# Nanobody variants against an AsnC family transcriptional regulator

The target was an AsnC family transcriptional regulator from Actinomycetes, possibly a single domain of the protein. Its binding site combined a helical surface with a neighboring strand.

Target sequence: MQARMSRWDEQKVLAPVDRCVAPRDLGYPLQAFVTAVVDQHRLEEVIDHLRDIAEVTEVVGISGAADLHIGVVAVDADDLYRVAGLILAVPGIERTTVSVAMRDAIPYRTRPLLERIAGEAG

Starting nanobody: EVQLVESGGGLVQAGGSLRLFCAASGFTLESNMYAWLRQAPGKRREWVALITRLGRADYAKSVKDRFTISRDNAKNTVSLQMNSLKPEDTAIYFCAKYYLDGNELYASWGQGTQVTVSS

Predicted complex (target, then binder):
Amino acid sequence: MQARMSRWDEQKVLAPVDRCVAPRDLGYPLQAFVTAVVDQHRLEEVIDHLRDIAEVTEVVGISGAADLHIGVVAVDADDLYRVAGLILAVPGIERTTVSVAMRDAIPYRTRPLLERIAGEAG
Amino acid sequence: EVQLVESGGGLVQAGGSLRLFCAASGFTLESNMYAWLRQAPGKRREWVALITRLGRADYAKSVKDRFTISRDNAKNTVSLQMNSLKPEDTAIYFCAKYYLDGNELYASWGQGTQVTVSS
């Protein structure tokens, strides 16, 4: 009986998860997060520039003292500051704070929610 | 307070070469990196090249293999060798110094030096 799983596959809910490759397996073992304060008039422009930086793995708008949360990867600490420097050089970024990820305690995942939704049919 | 002064700009014919210099006065060099940025008339400022404390250099695609960034920590200077210049390289070139205060990364820029490439 595949009716429920067929609907999920048709909507391609599961497809993006299968394409994930760990950055360390690509030669980028260091992970960090950059929070940035941005000129609000230029926010979309800033995001477009950040899209061009290959080592930026995600950009999330946040509330509070900073405006953006930026995931980055690098080969080592010296390389991380190269990437952080590229980010700070984007016109419209005013300040950046760099935090190195010390441990990947719970990796990105949606499987528990998917299993919850699939189980609700039973 | 650190002051950055760019020099070496000028007018050069297409295909020619030019070397830019950036001198930092005040403190000893304690930055993680330096960069060159440029801004052409009517265009957004773009990064051109950077060099880290350990000597790792990176370049924008438009200048890769034509430009070379280098630093001399003893003289507190950074330079940009520009070869095979094109009219598209015409811009004001800025030197930037990057440094950390805690976890916060800061940059300071100079006033810039004009580079004009005639066809």
């Amino acid at each position: 009986m595949q009716a429920r799983m067929s609907r999920w596959d048709e909507q391609k809910v599961l497809a993006p998860v299968d394409r994930c490759v760990a950055p360390r397996d690509l030669g980028y073992p260091l992970q960090a997060f950059v929070t940035a304060v941005v000129d609000q008039h230029r926010l979309e422009e800033v995001i477009d520039h950040l899209r061009d930086i290959a080592e930026v793995t995600e950009v999330v708008g946040i509330s509070g003292a900073a405006d953006l949360h930026i995931g980055v990867v690098a080969v080592d600490a010296d390389d991380l500051y190269r990437v952080a420097g590229l980010i700070l050089a984007v016109p419209g970024i005013e300040r950046t704070t760099v935090s190195v990820a010390m441990r990947d305690a719970i990796p990105y995942r949606t499987r528990p929610l998917l299993e919850r939704i699939a189980g609700e049919a039973g | 307070e650190v002051q950055l002064v760019e020099s070496g700009g000028g007018l050069v014919q297409a295909g020619g070469s030019l070397r830019l210099f950036c001198a930092a006065s005040g403190f000893t060099l304690e930055s993680n990196m330096y960069a060159w940025l440029r801004q052409a008339p009517g265009k957004r400022r773009e990064w051109v090249a950077l060099i880290t404390r350990l000597g790792r250099a990176d370049y924008a695609k438009s200048v890769k293999d034509r430009f070379t960034i280098s630093r001399d920590n003893a003289k507190n200077t950074v330079s940009l060798q520009m070869n095979s210049l094109k009219p598209e390289d015409t811009a004001i070139y800025f030197c930037a110094k990057y440094y950390l205060d805690g976890n916060e990364l800061y940059a300071s820029w100079g006033q810039g030096t004009q580079v004009t490439v005639s066809s």

All structures and binding outcomes here came from prediction, and none from measurement. Residues are numbered sequentially along each chain, without an antibody numbering scheme.

The site centered on the target helix from D78 to A89 and the strand from E94 to S99. At the start, the binder's CDR1 met target Y81 and R82, while CDR2 faced D76, D78, D79, R82 and L86. CDR3 covered target Y81, A84, G85 and L88 and paired with the strand. Every mutation below was in the binder and was made on the parent, meaning the best design up to that point.

## Trial 1: M33Y and R53H

In terms of binding the target, M33Y with R53H presumably made the binder far inferior to the parent. M33 had rested against target Y81 and R82, while R53 had grazed D78. The variant could not be placed reliably on the target, so its contacts were unknown. A rigid tyrosine may have crowded a space that suited flexible methionine.

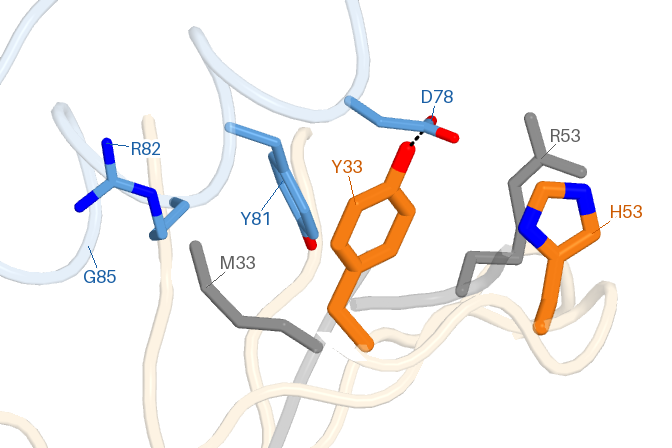
M33Y and R53H near target D78, Y81, R82 and G85, with old side chains gray, new ones orange and target residues blue. The close-ups each come from a single predicted structure, whose polar contacts are dashed; some don't hold up in repeat predictions, and the text doesn't count them.

## Trial 2: R56H and Y98S

In silico, the R56H and Y98S variant's affinity declined sharply relative to the parent. R56 had formed salt bridges with target D76 and D78, and Y98 had covered G85 and L88. No dependable complex emerged. Histidine is shorter than arginine and mostly uncharged, and serine is much smaller than tyrosine, so either loss could have mattered.

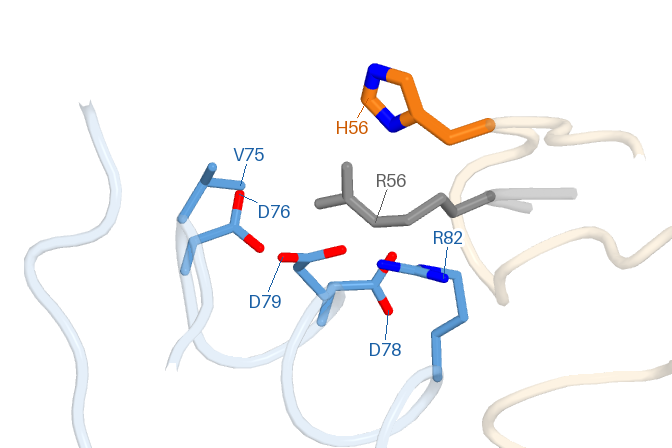
R56H beside target D76, D78, D79 and R82.

## Trial 3: L54Y and Y98F

L54Y with Y98F was predicted to be unfavorable for binding. Y54 only brushed target D78, where leucine had packed. F98 still covered target G85 and L88 and made a backbone hydrogen bond to Y81. Despite new contacts from binder R44 and W109, the salt bridges from R56 to target D78 and from E104 to target R95 disappeared, which may have contributed to the decline.

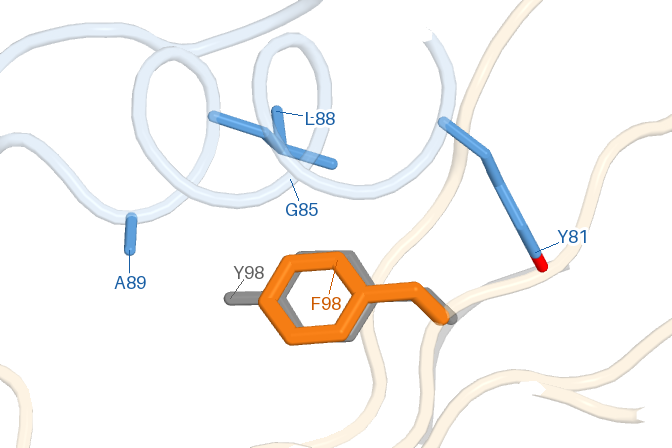
Y98F among target Y81, G85, L88 and A89.

## Trial 4: N32V and E104I

For N32V with E104I, the computed effect on binding was neutral, and the starting design remained the parent. V32 engaged target Y81 more fully than asparagine had, but binder M33 lost its contact with that ring. I104 replaced a salt bridge to target R95 with packing against the same residue. These exchanges may have roughly cancelled.

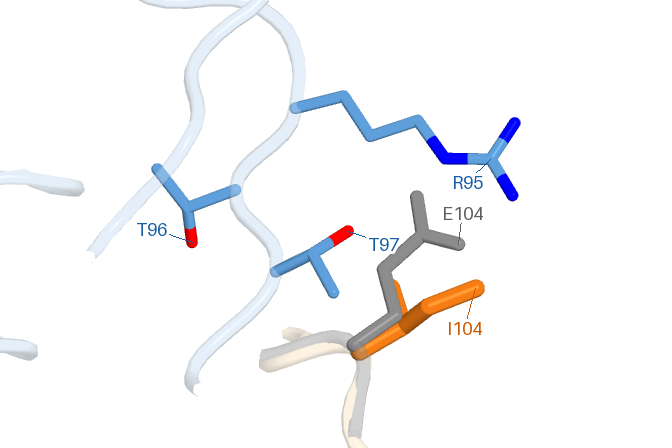
E104I alongside target R95, T96 and T97.

## Trial 5: M33Q, T52S and L54S

With M33Q, T52S and L54S adopted, the target was expected to be held more tightly. Q33 stayed against target Y81 and added hydrogen bonds to the backbone of Y81 and R82. S52 kept threonine's contact with target R82 but lost its hydrogen bond to D78, and S54 no longer made a lasting contact.

Binder R53 now formed a salt bridge with target D78 and leaned on Y81, while K61 paired with target D52. Binder R56 lost its salt bridges. The gain may have reflected this wider rearrangement and could not be assigned to one mutation. All three were carried forward.

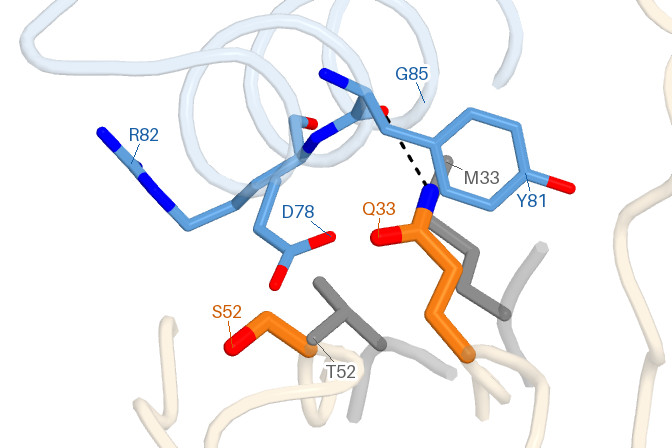
M33Q and T52S with target D78, Y81, R82 and G85.

## Trial 6: R53Y and Y98W

R53Y with Y98W left the binder far inferior to the parent in predicted binding, with no trustworthy bound structure. Tyrosine removed the charge that R53 had paired with target D78. Y98 had lain across target Y81, G85 and L88, hydrogen bonding to Y81 and the G85 backbone. The larger tryptophan may not have fitted so close to the helix.

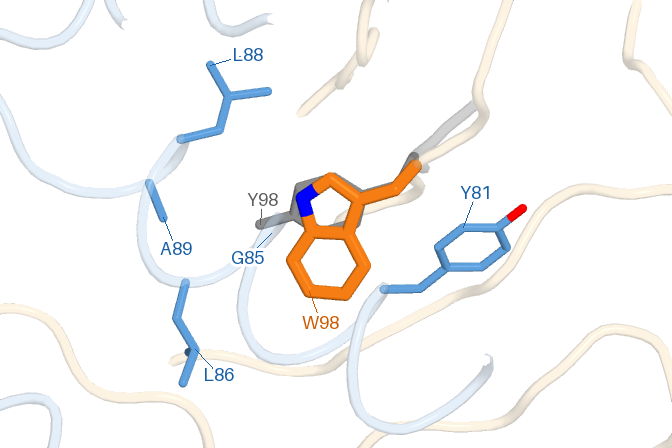
Y98W near target Y81, G85, L86 and L88.

## Trial 7: S52N, Y98N and Y106V

The modelled affinity of the S52N, Y98N and Y106V variant fell far below the parent's. S52 had contacted target R82, and Y106 had only skimmed L88. The new binding geometry was unresolved. Removing the Y98 ring from target Y81, G85 and L88 was a plausible cause, although the other mutations could have contributed.

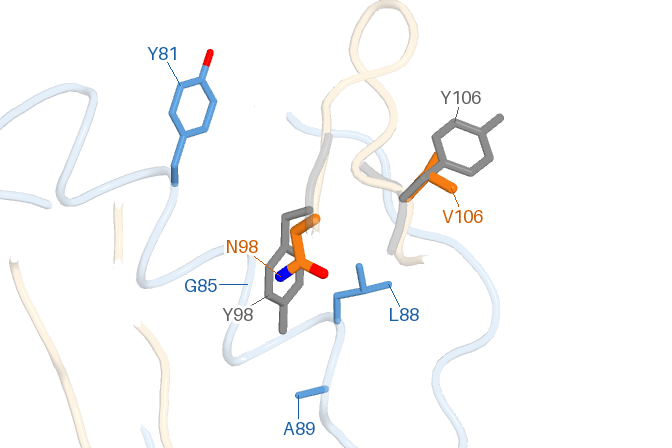
Y98N and Y106V beside target Y81, G85, L88 and A89.

## Trial 8: S31A, Q33M and Y106W

Together, S31A, Q33M and Y106W were neutral for predicted binding and were not retained. Position 31 made no persistent contact with either side chain. M33 exchanged glutamine's hydrogen bonds for packing across target Y81 and R82. W106 reached target R95, whereas tyrosine had grazed L88.

Binder S54 gained a hydrogen bond to target D78, but Y98 lost its packing with target Y81, as did N103 with V98. Gains and losses apparently balanced.

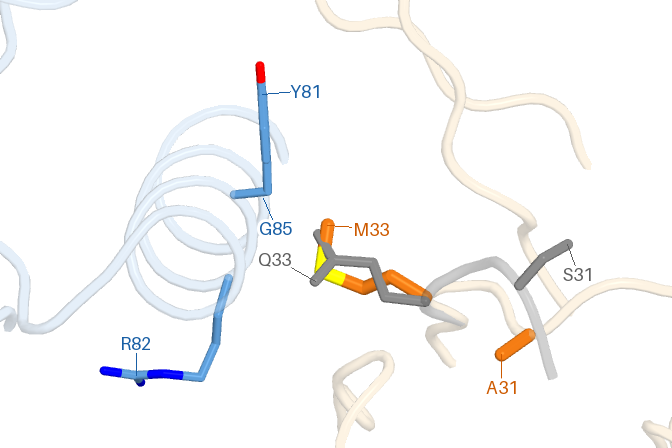
Q33M and S31A with target Y81, R82 and G85.

## Trial 9: S52G and Y98N

The computed effect of S52G with Y98N was strongly unfavorable, and the binder's placement was uncertain. Glycine removed the side chain that had met target R82, while asparagine probably could not cover Y81, G85 and L88 as tyrosine had. Y98N was shared with trial 7, but position 52 changed both times, so the two positions could not be separated.

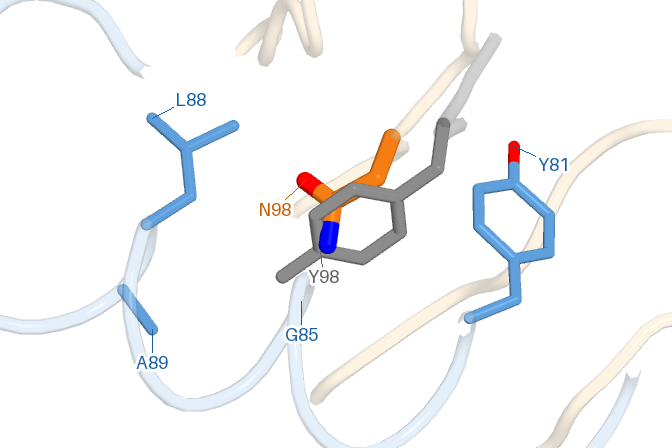
Y98N among target Y81, G85, L88 and A89.

## Trial 10: S54L and Y106W

Adopting S54L and Y106W was predicted to tighten the hold on the target. Unlike serine, L54 lay against target D78 and made a backbone hydrogen bond to it. Binder S52 and the R53 backbone also gained hydrogen bonds to D78, although R53 gave up its salt bridge and its contact with Y81.

W106 again traded a glancing contact with target L88 for packing against R95, whose long side chain suits a broad aromatic ring. Because Y106W had also appeared in a neutral variant, any benefit from it may have depended on its partners. Both mutations entered the parent.

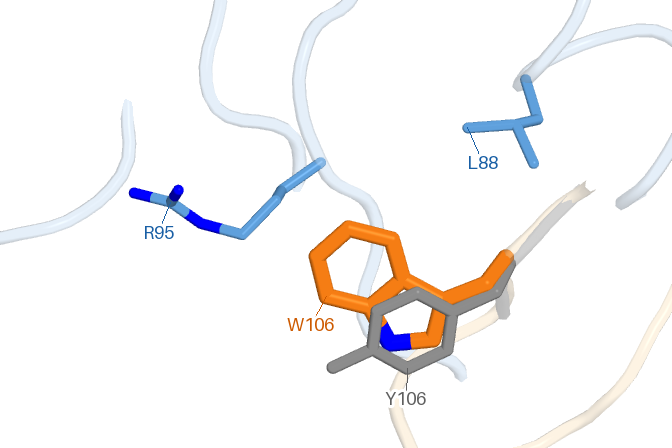
Y106W near target L88 and R95.

## Trial 11: E104R and W106Q

For binding the target, E104R with W106Q presumably made the binder inferior to the parent. E104 had been in only light contact with the target strand, whereas R104 pressed a positive charge against the positive R95. Q106 lost tryptophan's contact with R95 and merely brushed L88. Repulsion and lost packing were both plausible causes, and binder Y98 also lost its hydrogen bond to target G85.

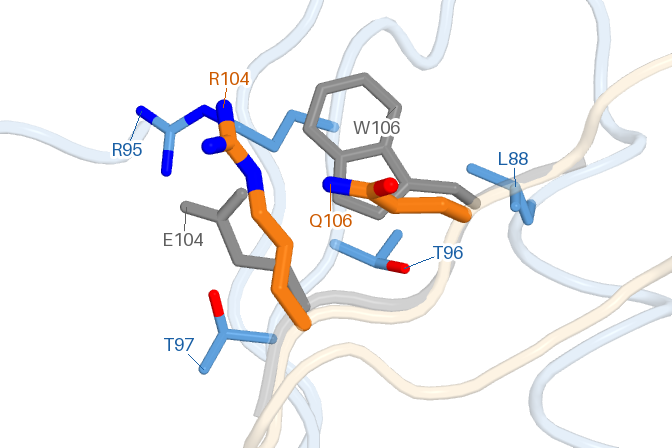
E104R and W106Q beside target L88, R95, T96 and T97.

## Trial 12: S31A and Y98I

In silico, affinity declined relative to the parent with S31A and Y98I. Position 31 again had no stable contact, making Y98I the likelier cause. Isoleucine retained only the packing against target G85, losing tyrosine's hydrogen bonds and its reach to Y81 and L88. Binder W106 also lost its packing with target R95. Hydrophobic character alone seemed insufficient at position 98.

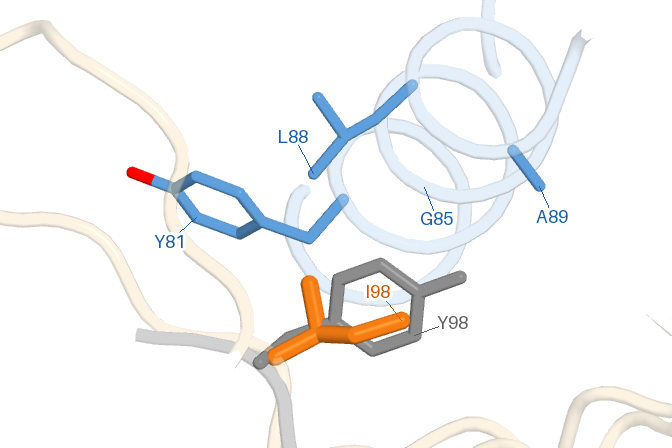
Y98I with target Y81, G85, L88 and A89.

## Trial 13: Q33E, L50Q and D58Y

Q33E, L50Q and D58Y together were highly unfavorable for predicted binding and gave no reliable complex. Q33 had hydrogen bonded to the target backbone at Y81 and R82, and glutamate lacks glutamine's donor group. L50Q put a polar side chain where leucine had covered target R82, G85 and L86. D58Y removed the charge that had paired with R82. Any of these could have disrupted the interface.

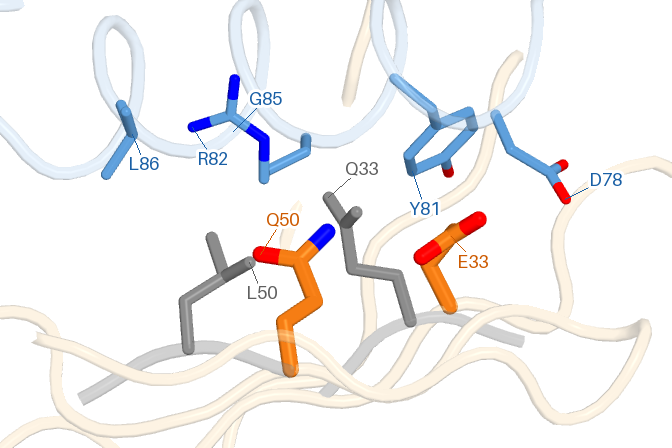
Q33E and L50Q near target Y81, R82, G85 and L86.

## Trial 14: Q33M and A107M

For Q33M with A107M, the modelled effect on binding was favorable. A107 had scarcely reached target L88, while the longer M107 settled against both L88 and A89. M33 gave up glutamine's hydrogen bonds and packed with target Y81 and R82. Binder Y98 and L105 lost their contacts with Y81.

Q33M had earlier been part of a neutral variant, so better coverage of the hydrophobic patch by M107 was a reasonable explanation, though it was not tested alone. Both mutations were carried forward.

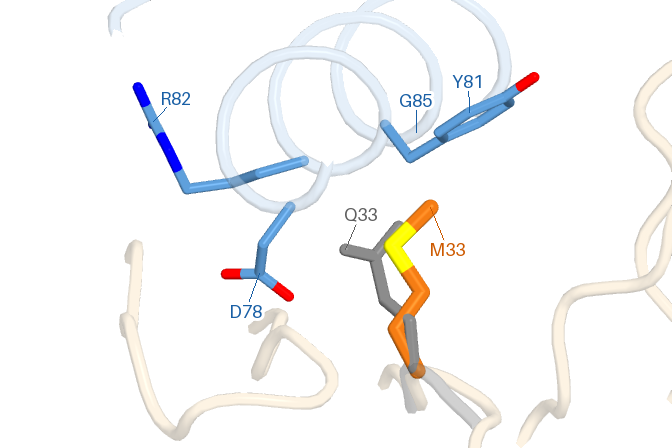
Q33M beside target D78, Y81, R82 and G85.

## Trial 15: L54S, W106T and M107S

With L54S, W106T and M107S in place, the target was expected to be held much more weakly. S54 kept the backbone hydrogen bond to target D78 and replaced leucine's packing with further hydrogen bonding. T106 and S107 only grazed target L88, giving up the larger residues' packing with R95, L88 and A89. Binder Y98 also lost its hydrogen bond to target G85. The new polar contacts, including a salt bridge from R56 to target D79, apparently could not compensate.

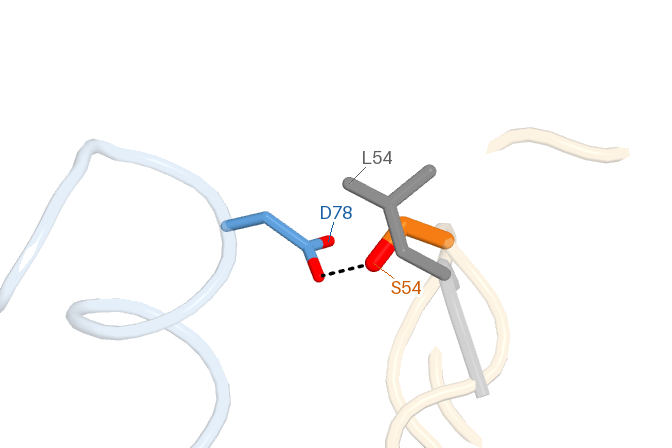
L54S next to target D78.

## Trial 16: L105I and M107P

L105I with M107P made the binder far inferior to the parent in modelled binding. I105 kept leucine's contacts with target A84 and L88 and added Y81 and V98, but lost the backbone hydrogen bond to T96. P107 had only marginal contact with L88, where methionine had covered L88 and A89. Proline and beta-branched isoleucine both restrict the backbone, so they may have distorted CDR3 and its pairing with the target strand.

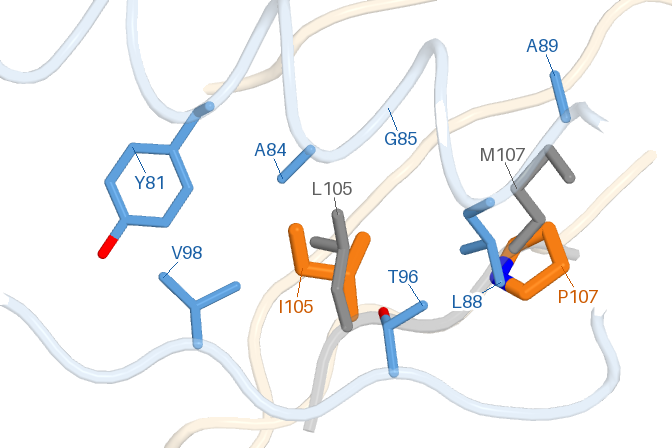
L105I and M107P among target Y81, A84, L88, A89, T96 and V98.

## Trial 17: L54F, R56L and L105I

The computed affinity of the L54F, R56L and L105I variant dropped steeply from the parent's, and no credible bound arrangement was found. Phenylalanine added bulk where L54 had fitted against target D78, and R56L removed the charge paired with D76 and D78. L105I may again have disturbed the backbone pairing with target T96, but the individual effects could not be distinguished.

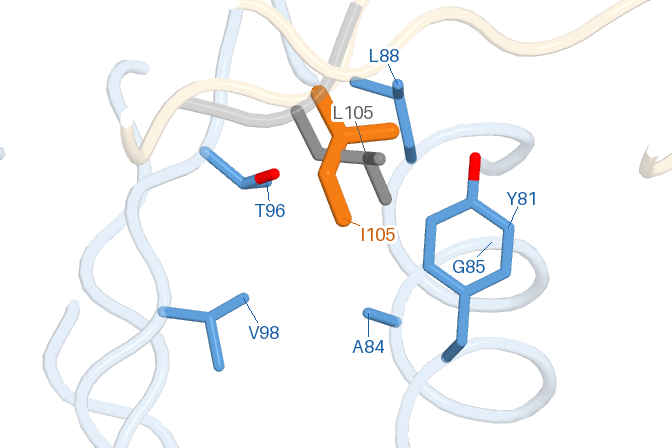
L105I near target Y81, A84, L88, T96 and V98.

## Trial 18: S52Y and N103V

S52Y with N103V was predicted to be very unfavorable for binding, and the complex was too uncertain to interpret. S52 had hydrogen bonded to target D78, in a space possibly too small for tyrosine. N103 had bonded to target V98 through its backbone, which valine could in principle also do, so that contact alone did not explain the result.

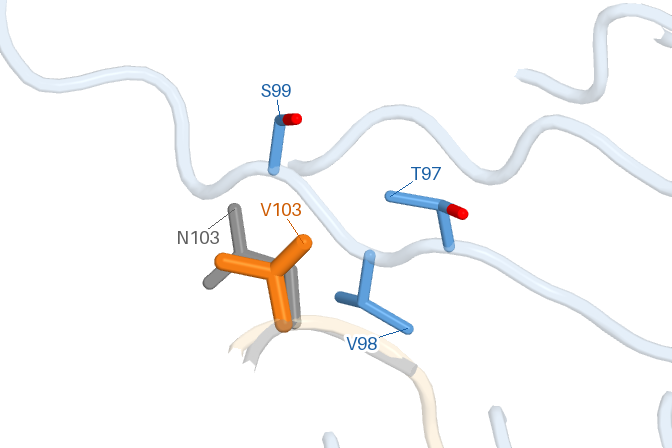
N103V alongside target T97, V98 and S99.

## The design with T52S, Y106W and A107M

The best design overall came from trial 14. It ranked far above the start in predicted binding, and its interface was modelled with confidence. Positions 33 and 54 had returned to their starting residues, leaving T52S, Y106W and A107M as the net mutations.

Final nanobody: EVQLVESGGGLVQAGGSLRLFCAASGFTLESNMYAWLRQAPGKRREWVALISRLGRADYAKSVKDRFTISRDNAKNTVSLQMNSLKPEDTAIYFCAKYYLDGNELWMSWGQGTQVTVSS

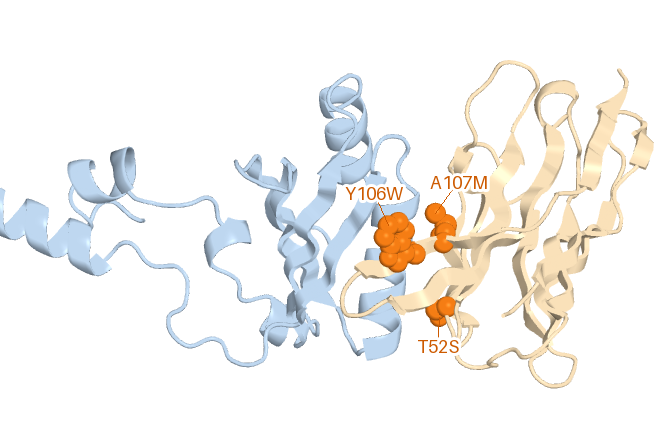
The whole final complex, with the target pale blue, the binder pale orange and side chains that differ from the start shown as orange spheres.

## What the predictions favored

In CDR3, the predictions favored tyrosine at binder position 98, lying over target G85 and L88 and hydrogen bonding to the helix backbone. Every variant that replaced it ranked lower, although each also carried other mutations. The best design added large side chains nearby, with W106 against target R95 and hydrophobic M107 on L88 and A89. It also preserved the backbone pairing of binder N103 and L105 with target V98 and T96.

In CDR2, the predictions favored a small hydrogen-bonding residue at 52 and leucine at 54, both beside target D78. Complementary charges flanked them, with R56 facing target D76 and D78 and D58 facing R82. Binder W47 and L50 provided nonpolar cover for target L86. At CDR1 position 33, flexible methionine or glutamine both suited target Y81 and R82.

Because mutations were always combined, the changes to avoid remained inferences. The predictions disfavored variants with aromatic residues at binder positions 33 or 52 through 54, lost charge at 56 or 58, or a positive charge at 104 beside target R95. They also disfavored small polar residues at 106 and 107, and backbone-restricting residues at 105 or 107.